# Designing a minibinder for a Thomasclavelia methyltransferase domain protein

Target sequence: MLFIEYTYNQFCPNAKILDIGCGDGTIWLNNQNKISNNISITLADISLKMLEECQNNTQHLPQIKTIEEADCYYLPYLDKSFDVVIANHVFMYFDDLPKALQEINRILKDDGIL

Starting binder, 79 residues: SSEFIDEAVSQLEGYEDLERFVSESGRAFIISLRDRETGDRVAVVFREEDDGDPVPILVMNAPDEEIAREILEYFDSAQ

Structure prediction before any mutation:
Amino acid sequence: MLFIEYTYNQFCPNAKILDIGCGDGTIWLNNQNKISNNISITLADISLKMLEECQNNTQHLPQIKTIEEADCYYLPYLDKSFDVVIANHVFMYFDDLPKALQEINRILKDDGIL
Amino acid sequence: SSEFIDEAVSQLEGYEDLERFVSESGRAFIISLRDRETGDRVAVVFREEDDGDPVPILVMNAPDEEIAREILEYFDSAQ
Repeated sequence: MLFIEYTYNQFCPNAKILDIGCGDGTIWLNNQNKISNNISITLADISLKMLEECQNNTQHLPQIKTIEEADCYYLPYLDKSFDVVIANHVFMYFDDLPKALQEINRILKDDGIL
Repeated sequence: SSEFIDEAVSQLEGYEDLERFVSESGRAFIISLRDRETGDRVAVVFREEDDGDPVPILVMNAPDEEIAREILEYFDSAQ
């Protein structure tokens, strides 16, 4: 909850956020009044059943740009596409933590390296 | 700095500050929190930008110390 507002207050108003393992989207639904109008959110999960519920819960939120199936080891996103990655409840299920971190780092903006 | 970390934690009302982990270079750190309402444990990974301000880059389930150090070593070496 509060981390979403904290992230927004610390970034440019056009932050791009990826939630890998978004589940049914409850965190976004429960915080809908705190989501900046200017951020862009991609919701991803491996479970199509959860994504169906996620669509139902979040389709009214204009900040939710994409809801799609994605595998944390092979993310279908370009390098340096996102400002922040959310991986709630997914991290404990990584069989290969270095590989997951490599993909997460790949898609994150390069903030200190020019 | 520890002052920035303290200020960031103070803005996370509704969360209990559990643990803090800092990378060898000091440029990456993890703050582990507990949601006071649900008891869920969550962590935020911060990385220092070129202008010196840390920014959150990853939100995850709160890791144990061994996993936290592995994450920090990775982000410290990837800069």

The site on this methyltransferase domain protein is largely hydrophobic. In the starting model, the binder's fourth strand pairs with the target backbone at Val85 and Ala87. Its first helix lies against target Tyr6, and its second covers target Phe91, Leu97, Leu101 and Asn105.

All structures and binding effects here are computed, and none has been tested by experiment. Each mutant is built from, and compared with, the best design so far. Mutations always refer to the binder.

## 1. Tyr74→Met

Problem: What does Tyr74→Met do in the second helix?

Solution: Predicted binding is essentially unchanged. Methionine lies against target Leu101, Gln102 and Asn105, as tyrosine does, so a flexible nonpolar chain seems an adequate substitute for the ring. The starting design stays.

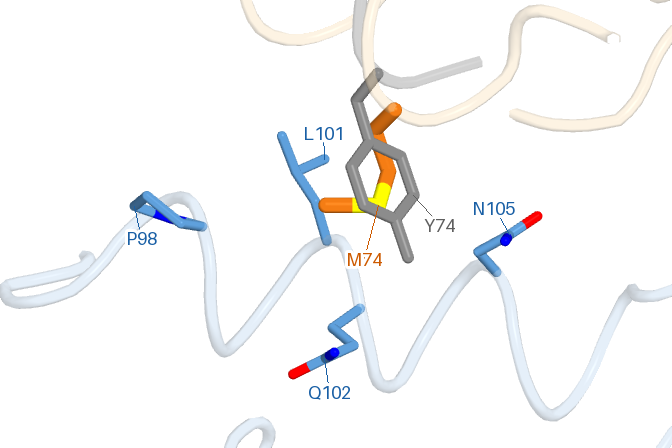
Tyr74→Met near target Pro98, Leu101, Gln102 and Asn105, with the old side chain gray, the new one orange and target residues blue. In every panel, a dashed line is a polar contact in that particular model; the description keeps to bonds found in a majority of the models.

## 2. Gln79→Tyr

Problem: How does Gln79→Tyr, at the binder's C-terminus, affect binding?

Solution: It is predicted to impair binding. The glutamine has no consistent contact with the target, and the tyrosine mutant cannot be placed reliably, so the contacts offer no explanation. Gln79 stays.

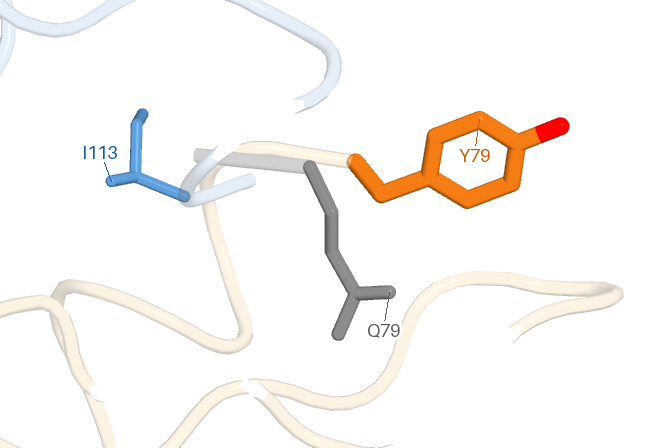
Gln79→Tyr with target Ile113.

## 3. Glu49→Arg

Problem: What follows from Glu49→Arg, in the loop between the third and fourth strands?

Solution: The calculation favors it. Glutamate sits against target Asp111, bringing like charges together, whereas arginine only grazes Asp111 and Gly112. The gain probably comes from relieving repulsion. This mutant becomes the best design so far.

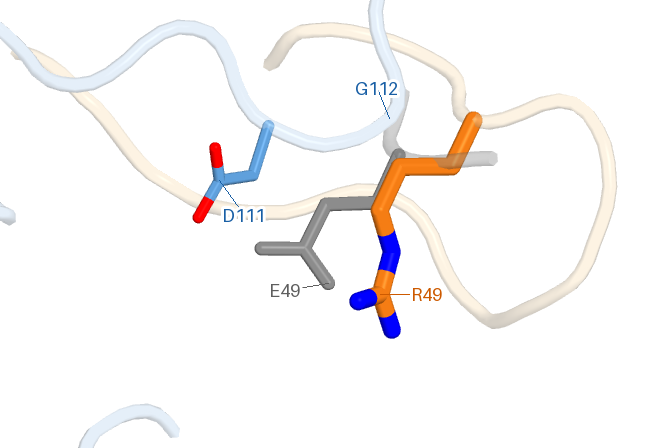
Glu49→Arg beside target Asp111 and Gly112.

## 4. Arg47→Met

Problem: How does the binder fare with Arg47→Met in the third strand?

Solution: This mutation is predicted to impair binding. Arginine hydrogen-bonds to target Asn105, while methionine rests on target Ile113 instead. Binder Tyr15 and Val42 also lose contacts with target Phe3. Nonpolar packing apparently cannot replace arginine's polar, charged tip, and Arg47 is retained.

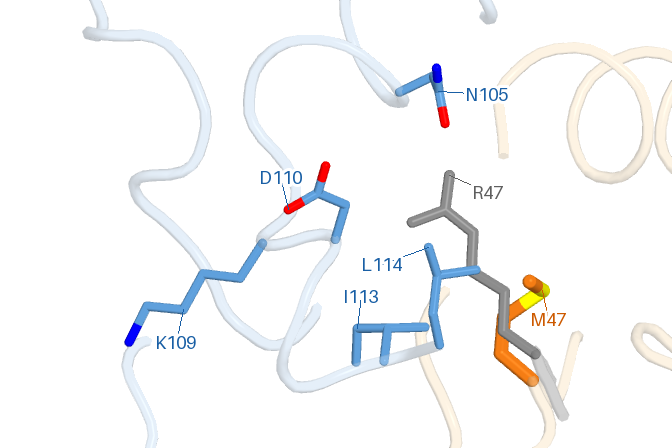
Arg47→Met among target Asn105, Lys109, Asp110, Ile113 and Leu114.

## 5. Leu12→Val

Problem: What is the effect of Leu12→Val, just after the first helix?

Solution: The calculation shows no clear preference. Both side chains touch target Phe3 and Tyr6, suggesting that the shorter hydrophobic group still reaches this aromatic patch. Leu12 stays.

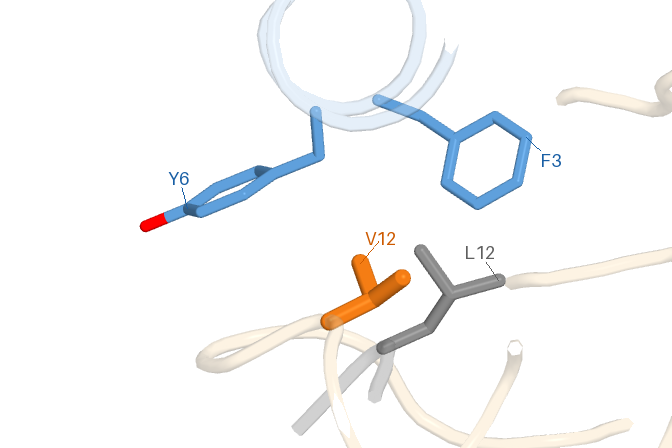
Leu12→Val beside target Phe3 and Tyr6.

## 6. Phe75→Asn

Problem: What happens with Phe75→Asn in the second helix?

Solution: It is strongly disfavored by the calculation. Phenylalanine packs against target Asn105 and Leu108, while the mutant has no dependable binding pose. A small polar amide is probably a poor replacement for a broad hydrophobic ring on this face of the helix. Phe75 is kept.

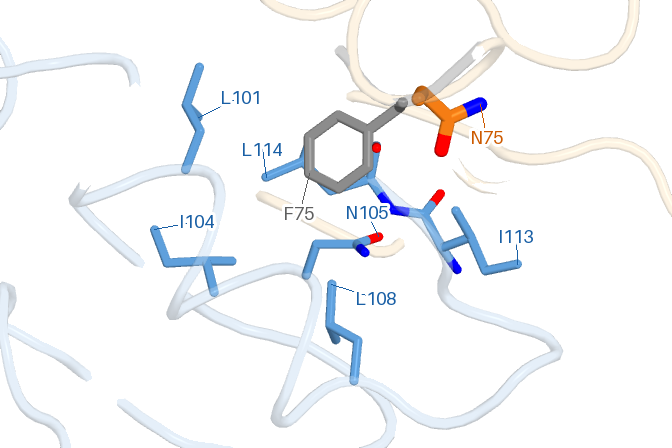
Phe75→Asn with target Leu101, Ile104, Asn105, Leu108, Ile113 and Leu114.

## 7. Tyr74→Phe

Problem: What does removing a hydroxyl group, through Tyr74→Phe, do to binding?

Solution: It is predicted to improve binding. The ring still covers target Leu101, Gln102 and Asn105, and binder Phe46 and Pro56 gain contacts with target Phe11 and Thr7, respectively. Since methionine makes no difference here, the advantage may lie in combining a rigid ring with no hydroxyl to desolvate. Phe74 is carried forward.

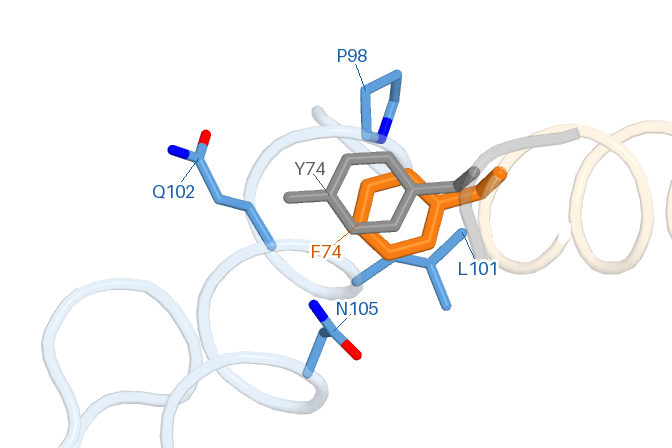
Tyr74→Phe near target Pro98, Leu101, Gln102 and Asn105.

## 8. Phe4→Tyr, Asp35→Asn, Glu70→Lys and Phe75→Ala

Problem: How do Phe4→Tyr in the first helix, Asp35→Asn in the second strand, and Glu70→Lys and Phe75→Ala in the second helix act together?

Solution: The set is predicted to impair binding severely. The pose shifts, with position 70 losing target Leu97 and position 75 losing Asn105. Tyr4 preserves the contact with target Phe11, while position 35 gives up only a marginal touch on Met1. Mutant 6 makes the missing Phe75 ring a plausible cause, but the effects cannot be separated. None is kept.

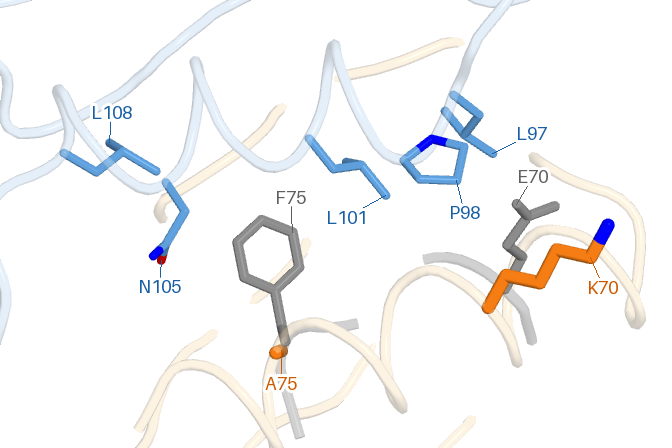
Phe75→Ala and Glu70→Lys with target Leu97, Pro98, Leu101, Asn105 and Leu108.

## 9. Arg47→Glu

Problem: What does the charge reversal Arg47→Glu do in the third strand?

Solution: The calculation strongly disfavors it. The hydrogen bond to target Asn105 disappears, and glutamate finds no lasting partner. Methionine loses that bond too, at a smaller cost, so negative charge near target Asp111 may add a further penalty. Arg47 stays.

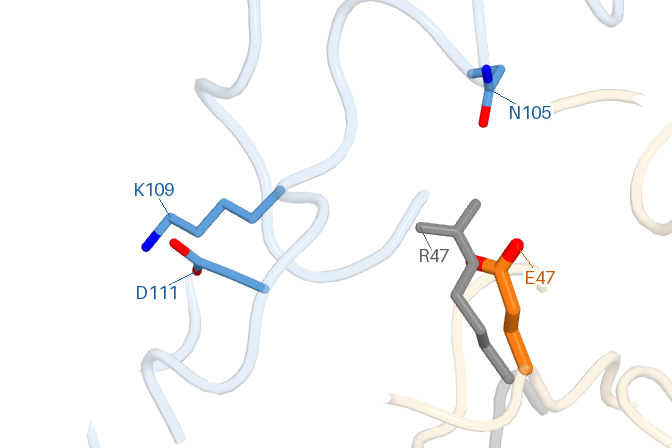
Arg47→Glu near target Asn105, Lys109 and Asp111.

## 10. Val44→Lys and Leu58→Ile

Problem: What comes of pairing Val44→Lys in the third strand with Leu58→Ile in the fourth?

Solution: Predicted binding stays about level. Valine packs on target Phe3, whereas lysine only brushes Thr7. Position 58 trades target Val85 and Phe91 for Ile104, remaining in hydrophobic company. Gains and losses may cancel, and neither mutation is adopted.

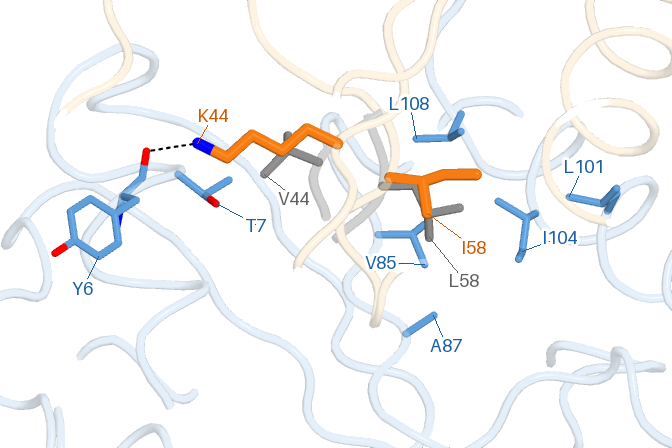
Leu58→Ile and Val44→Lys with target Tyr6, Thr7, Val85, Ala87, Leu101, Ile104 and Leu108.

## 11. Glu48→Arg

Problem: How does Glu48→Arg, in the loop after the third strand, affect binding?

Solution: Binding is predicted to improve. Either side chain makes only glancing contact with target Asp111, but neighboring binder Arg49 now forms a salt bridge with target Asp110, and binder Phe75 gains contact with target Leu101. A more positive loop probably suits the target's aspartates. This is now the best design so far.

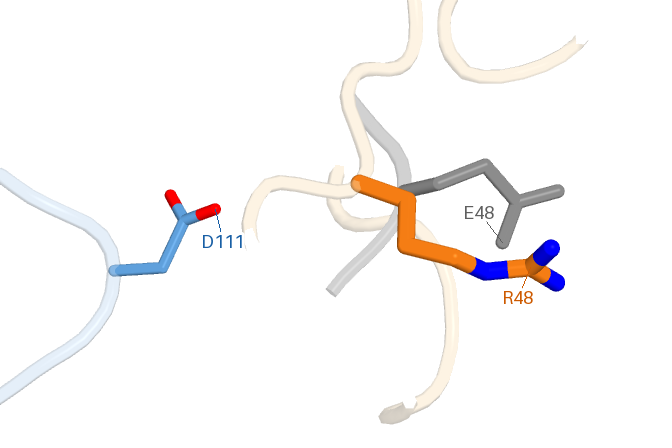
Glu48→Arg beside target Asp111.

## 12. Gln11→Arg and Asp50→Arg

Problem: What happens when Gln11→Arg in the first helix accompanies Asp50→Arg in the loop before the fourth strand?

Solution: The pair is favored by the calculation. Neither old residue holds a steady contact. Arg11 lies against target Gln10 and Phe11 and hydrogen-bonds to the Gln10 backbone. Arg50 lies along target Gly112, Ile113 and Leu114, pairing backbone to backbone with Gly112 and bonding to the backbone of Ile113.

Binder Arg47 switches its hydrogen bond from target Asn105 to the Leu114 backbone, and the Arg49 salt bridge is lost. Arginine's length and hydrogen-bond donors plausibly help at both sites, though neither mutation can be credited alone. Both are carried forward.

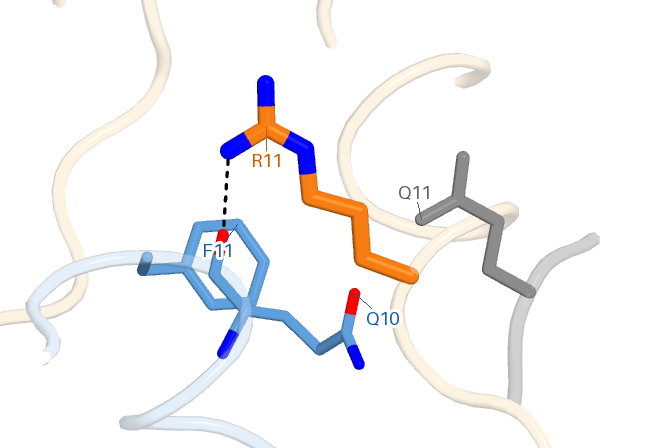
Gln11→Arg beside target Gln10 and Phe11, with the old binder laid onto the new pose.

## 13. Asn61→Asp

Problem: What does Asn61→Asp do just beyond the fourth strand?

Solution: It is neutral in the calculation. Asparagine rests on target Asn88, whereas aspartate hydrogen-bonds to the side chain and backbone of His89. Meanwhile, binder Arg47 loses its bond to target Leu114 and Phe75 its contact with Leu101, perhaps offsetting the gain. The mutant is set aside.

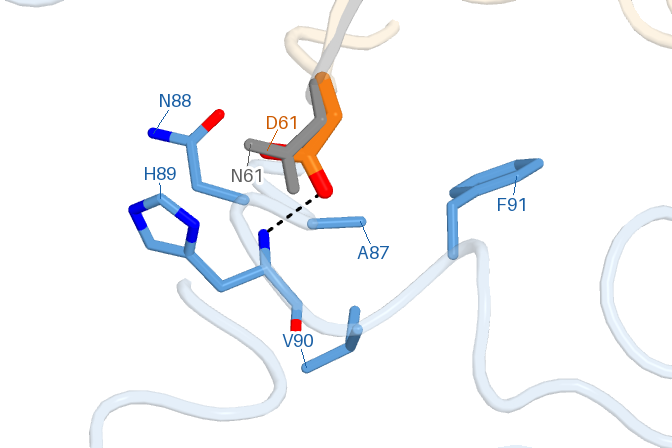
Asn61→Asp with target Ala87, Asn88, His89, Val90 and Phe91.

## 14. Gly14→Ala

Problem: How does Gly14→Ala fare in the loop before the first strand?

Solution: Predicted binding hardly moves. Neither residue engages the target, so the added methyl group seems to matter little, although binder Tyr15 picks up a contact with target Thr7. Gly14 stays.

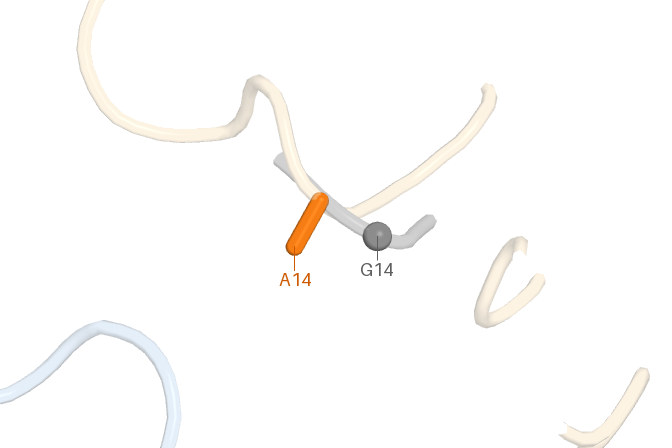
Gly14→Ala, with no target residue close enough to be drawn.

## 15. Glu13→Pro, Met60→Ile, Asn61→Asp and Gln79→Asn

Problem: What is the combined effect of Met60→Ile in the fourth strand and the loop mutations Glu13→Pro, Asn61→Asp and Gln79→Asn?

Solution: Together they are predicted to improve binding. Ile60 keeps methionine's packing on target Phe91, while backbone bonding to target Asn88 passes from position 60 to binder Val59. Asp61 stays against Asn88 and adds a bond to the His89 backbone. Position 13 remains out of contact, and position 79 touches the target only lightly.

Isoleucine may steady the strand and proline may stiffen its loop, but neither is tested alone, and Asp61 by itself is neutral. All four enter the best design so far.

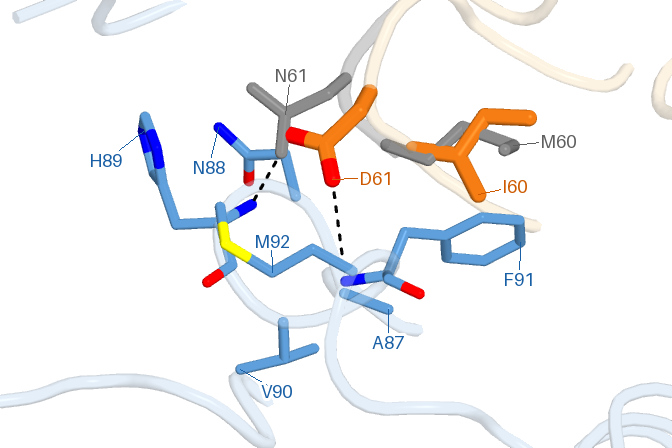
Asn61→Asp and Met60→Ile with target Ala87, Asn88, His89, Val90, Phe91 and Met92.

## 16. Val42→Thr

Problem: What results from Val42→Thr in the third strand?

Solution: The calculation rates the two designs about equally. Valine packs against target Asn88, which the similarly shaped but more polar threonine only skims. The backbone bond between binder Val59 and Asn88 also goes, suggesting that neither contact is essential. Val42 stays.

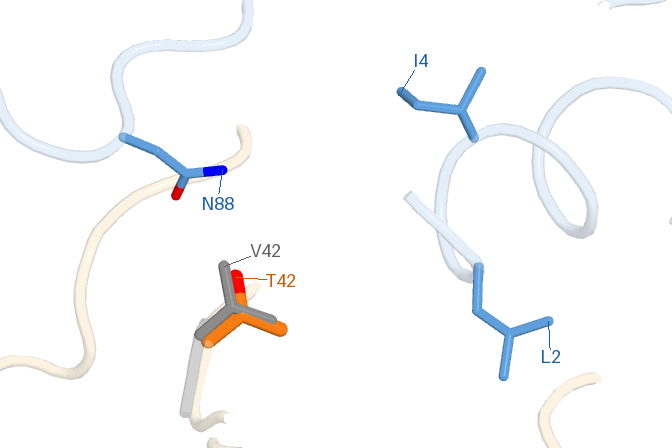
Val42→Thr near target Leu2, Ile4 and Asn88.

## 17. Ile57→Phe and Ile60→Val

Problem: How do Ile57→Phe and Ile60→Val act together in the fourth strand?

Solution: They are predicted to impair binding greatly. Phe57 retains the backbone bond to target Val85 and the packing on Leu108, and Val60 still meets Phe91. Binder Arg47 moves its bond from the backbone of target Leu114 to that of Lys109, and Val59 loses its bond to Asn88. Mutants 13 and 16 each tolerate one of these losses, so the contacts do not fully explain the drop. The bulkier ring or the shorter valine may fit poorly. Both isoleucines stay.

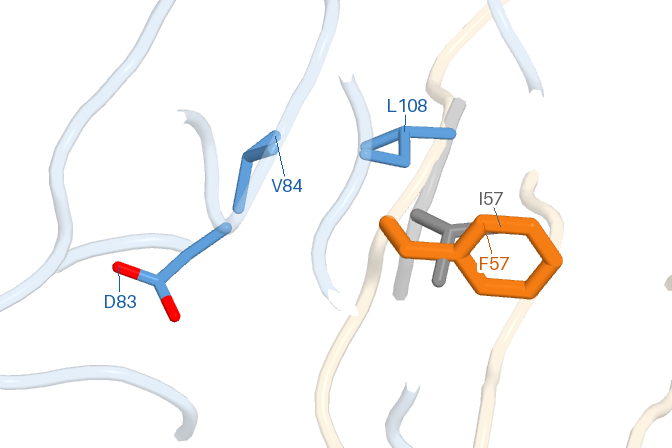
Ile57→Phe near target Asp83, Val84 and Leu108.

## What this target wants from a binder

The best design overall is mutant 15: SSEFIDEAVSRLPGYEDLERFVSESGRAFIISLRDRETGDRVAVVFRRRRDGDPVPILVIDAPDEEIAREILEFFDSAN

It carries Gln11→Arg, Glu13→Pro, Glu48→Arg, Glu49→Arg, Asp50→Arg, Met60→Ile, Asn61→Asp, Tyr74→Phe and Gln79→Asn. The calculation strongly favors it over the starting binder and models its interface with confidence.

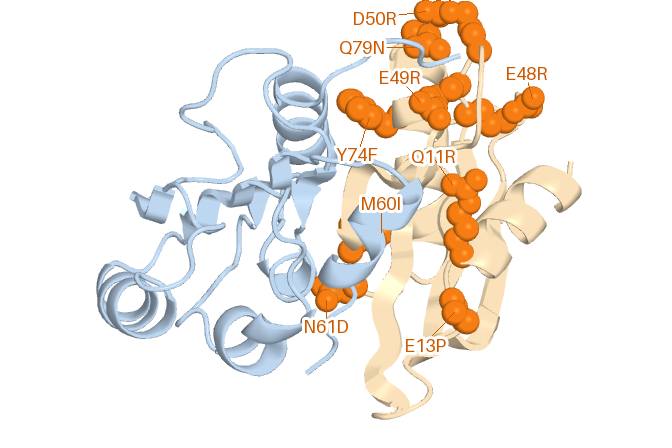
The final complex, with the target pale blue, the binder pale orange and side chains that differ from the start as orange spheres.

The predictions favor a hydrophobic binder strand at positions 57–60, paired with the target backbone at Val85, Ala87 and Asn88, with isoleucines facing target Leu108 and Phe91. Beside it, they favor phenylalanines at binder positions 74 and 75, covering target Leu101 and Asn105. Binder Ala8, Arg11, Leu12, Phe46 and Pro56 gather around target Phe11, although valine also serves at position 12 in an earlier design.

Near the target's acidic Asp110 and Asp111 and the following stretch to Leu114, the predictions favor arginines at binder positions 47–50, with Arg50 tested only alongside Arg11. They disfavor glutamate at 47–49, methionine at 47, asparagine at 75, tyrosine at 79, and Phe57 combined with Val60.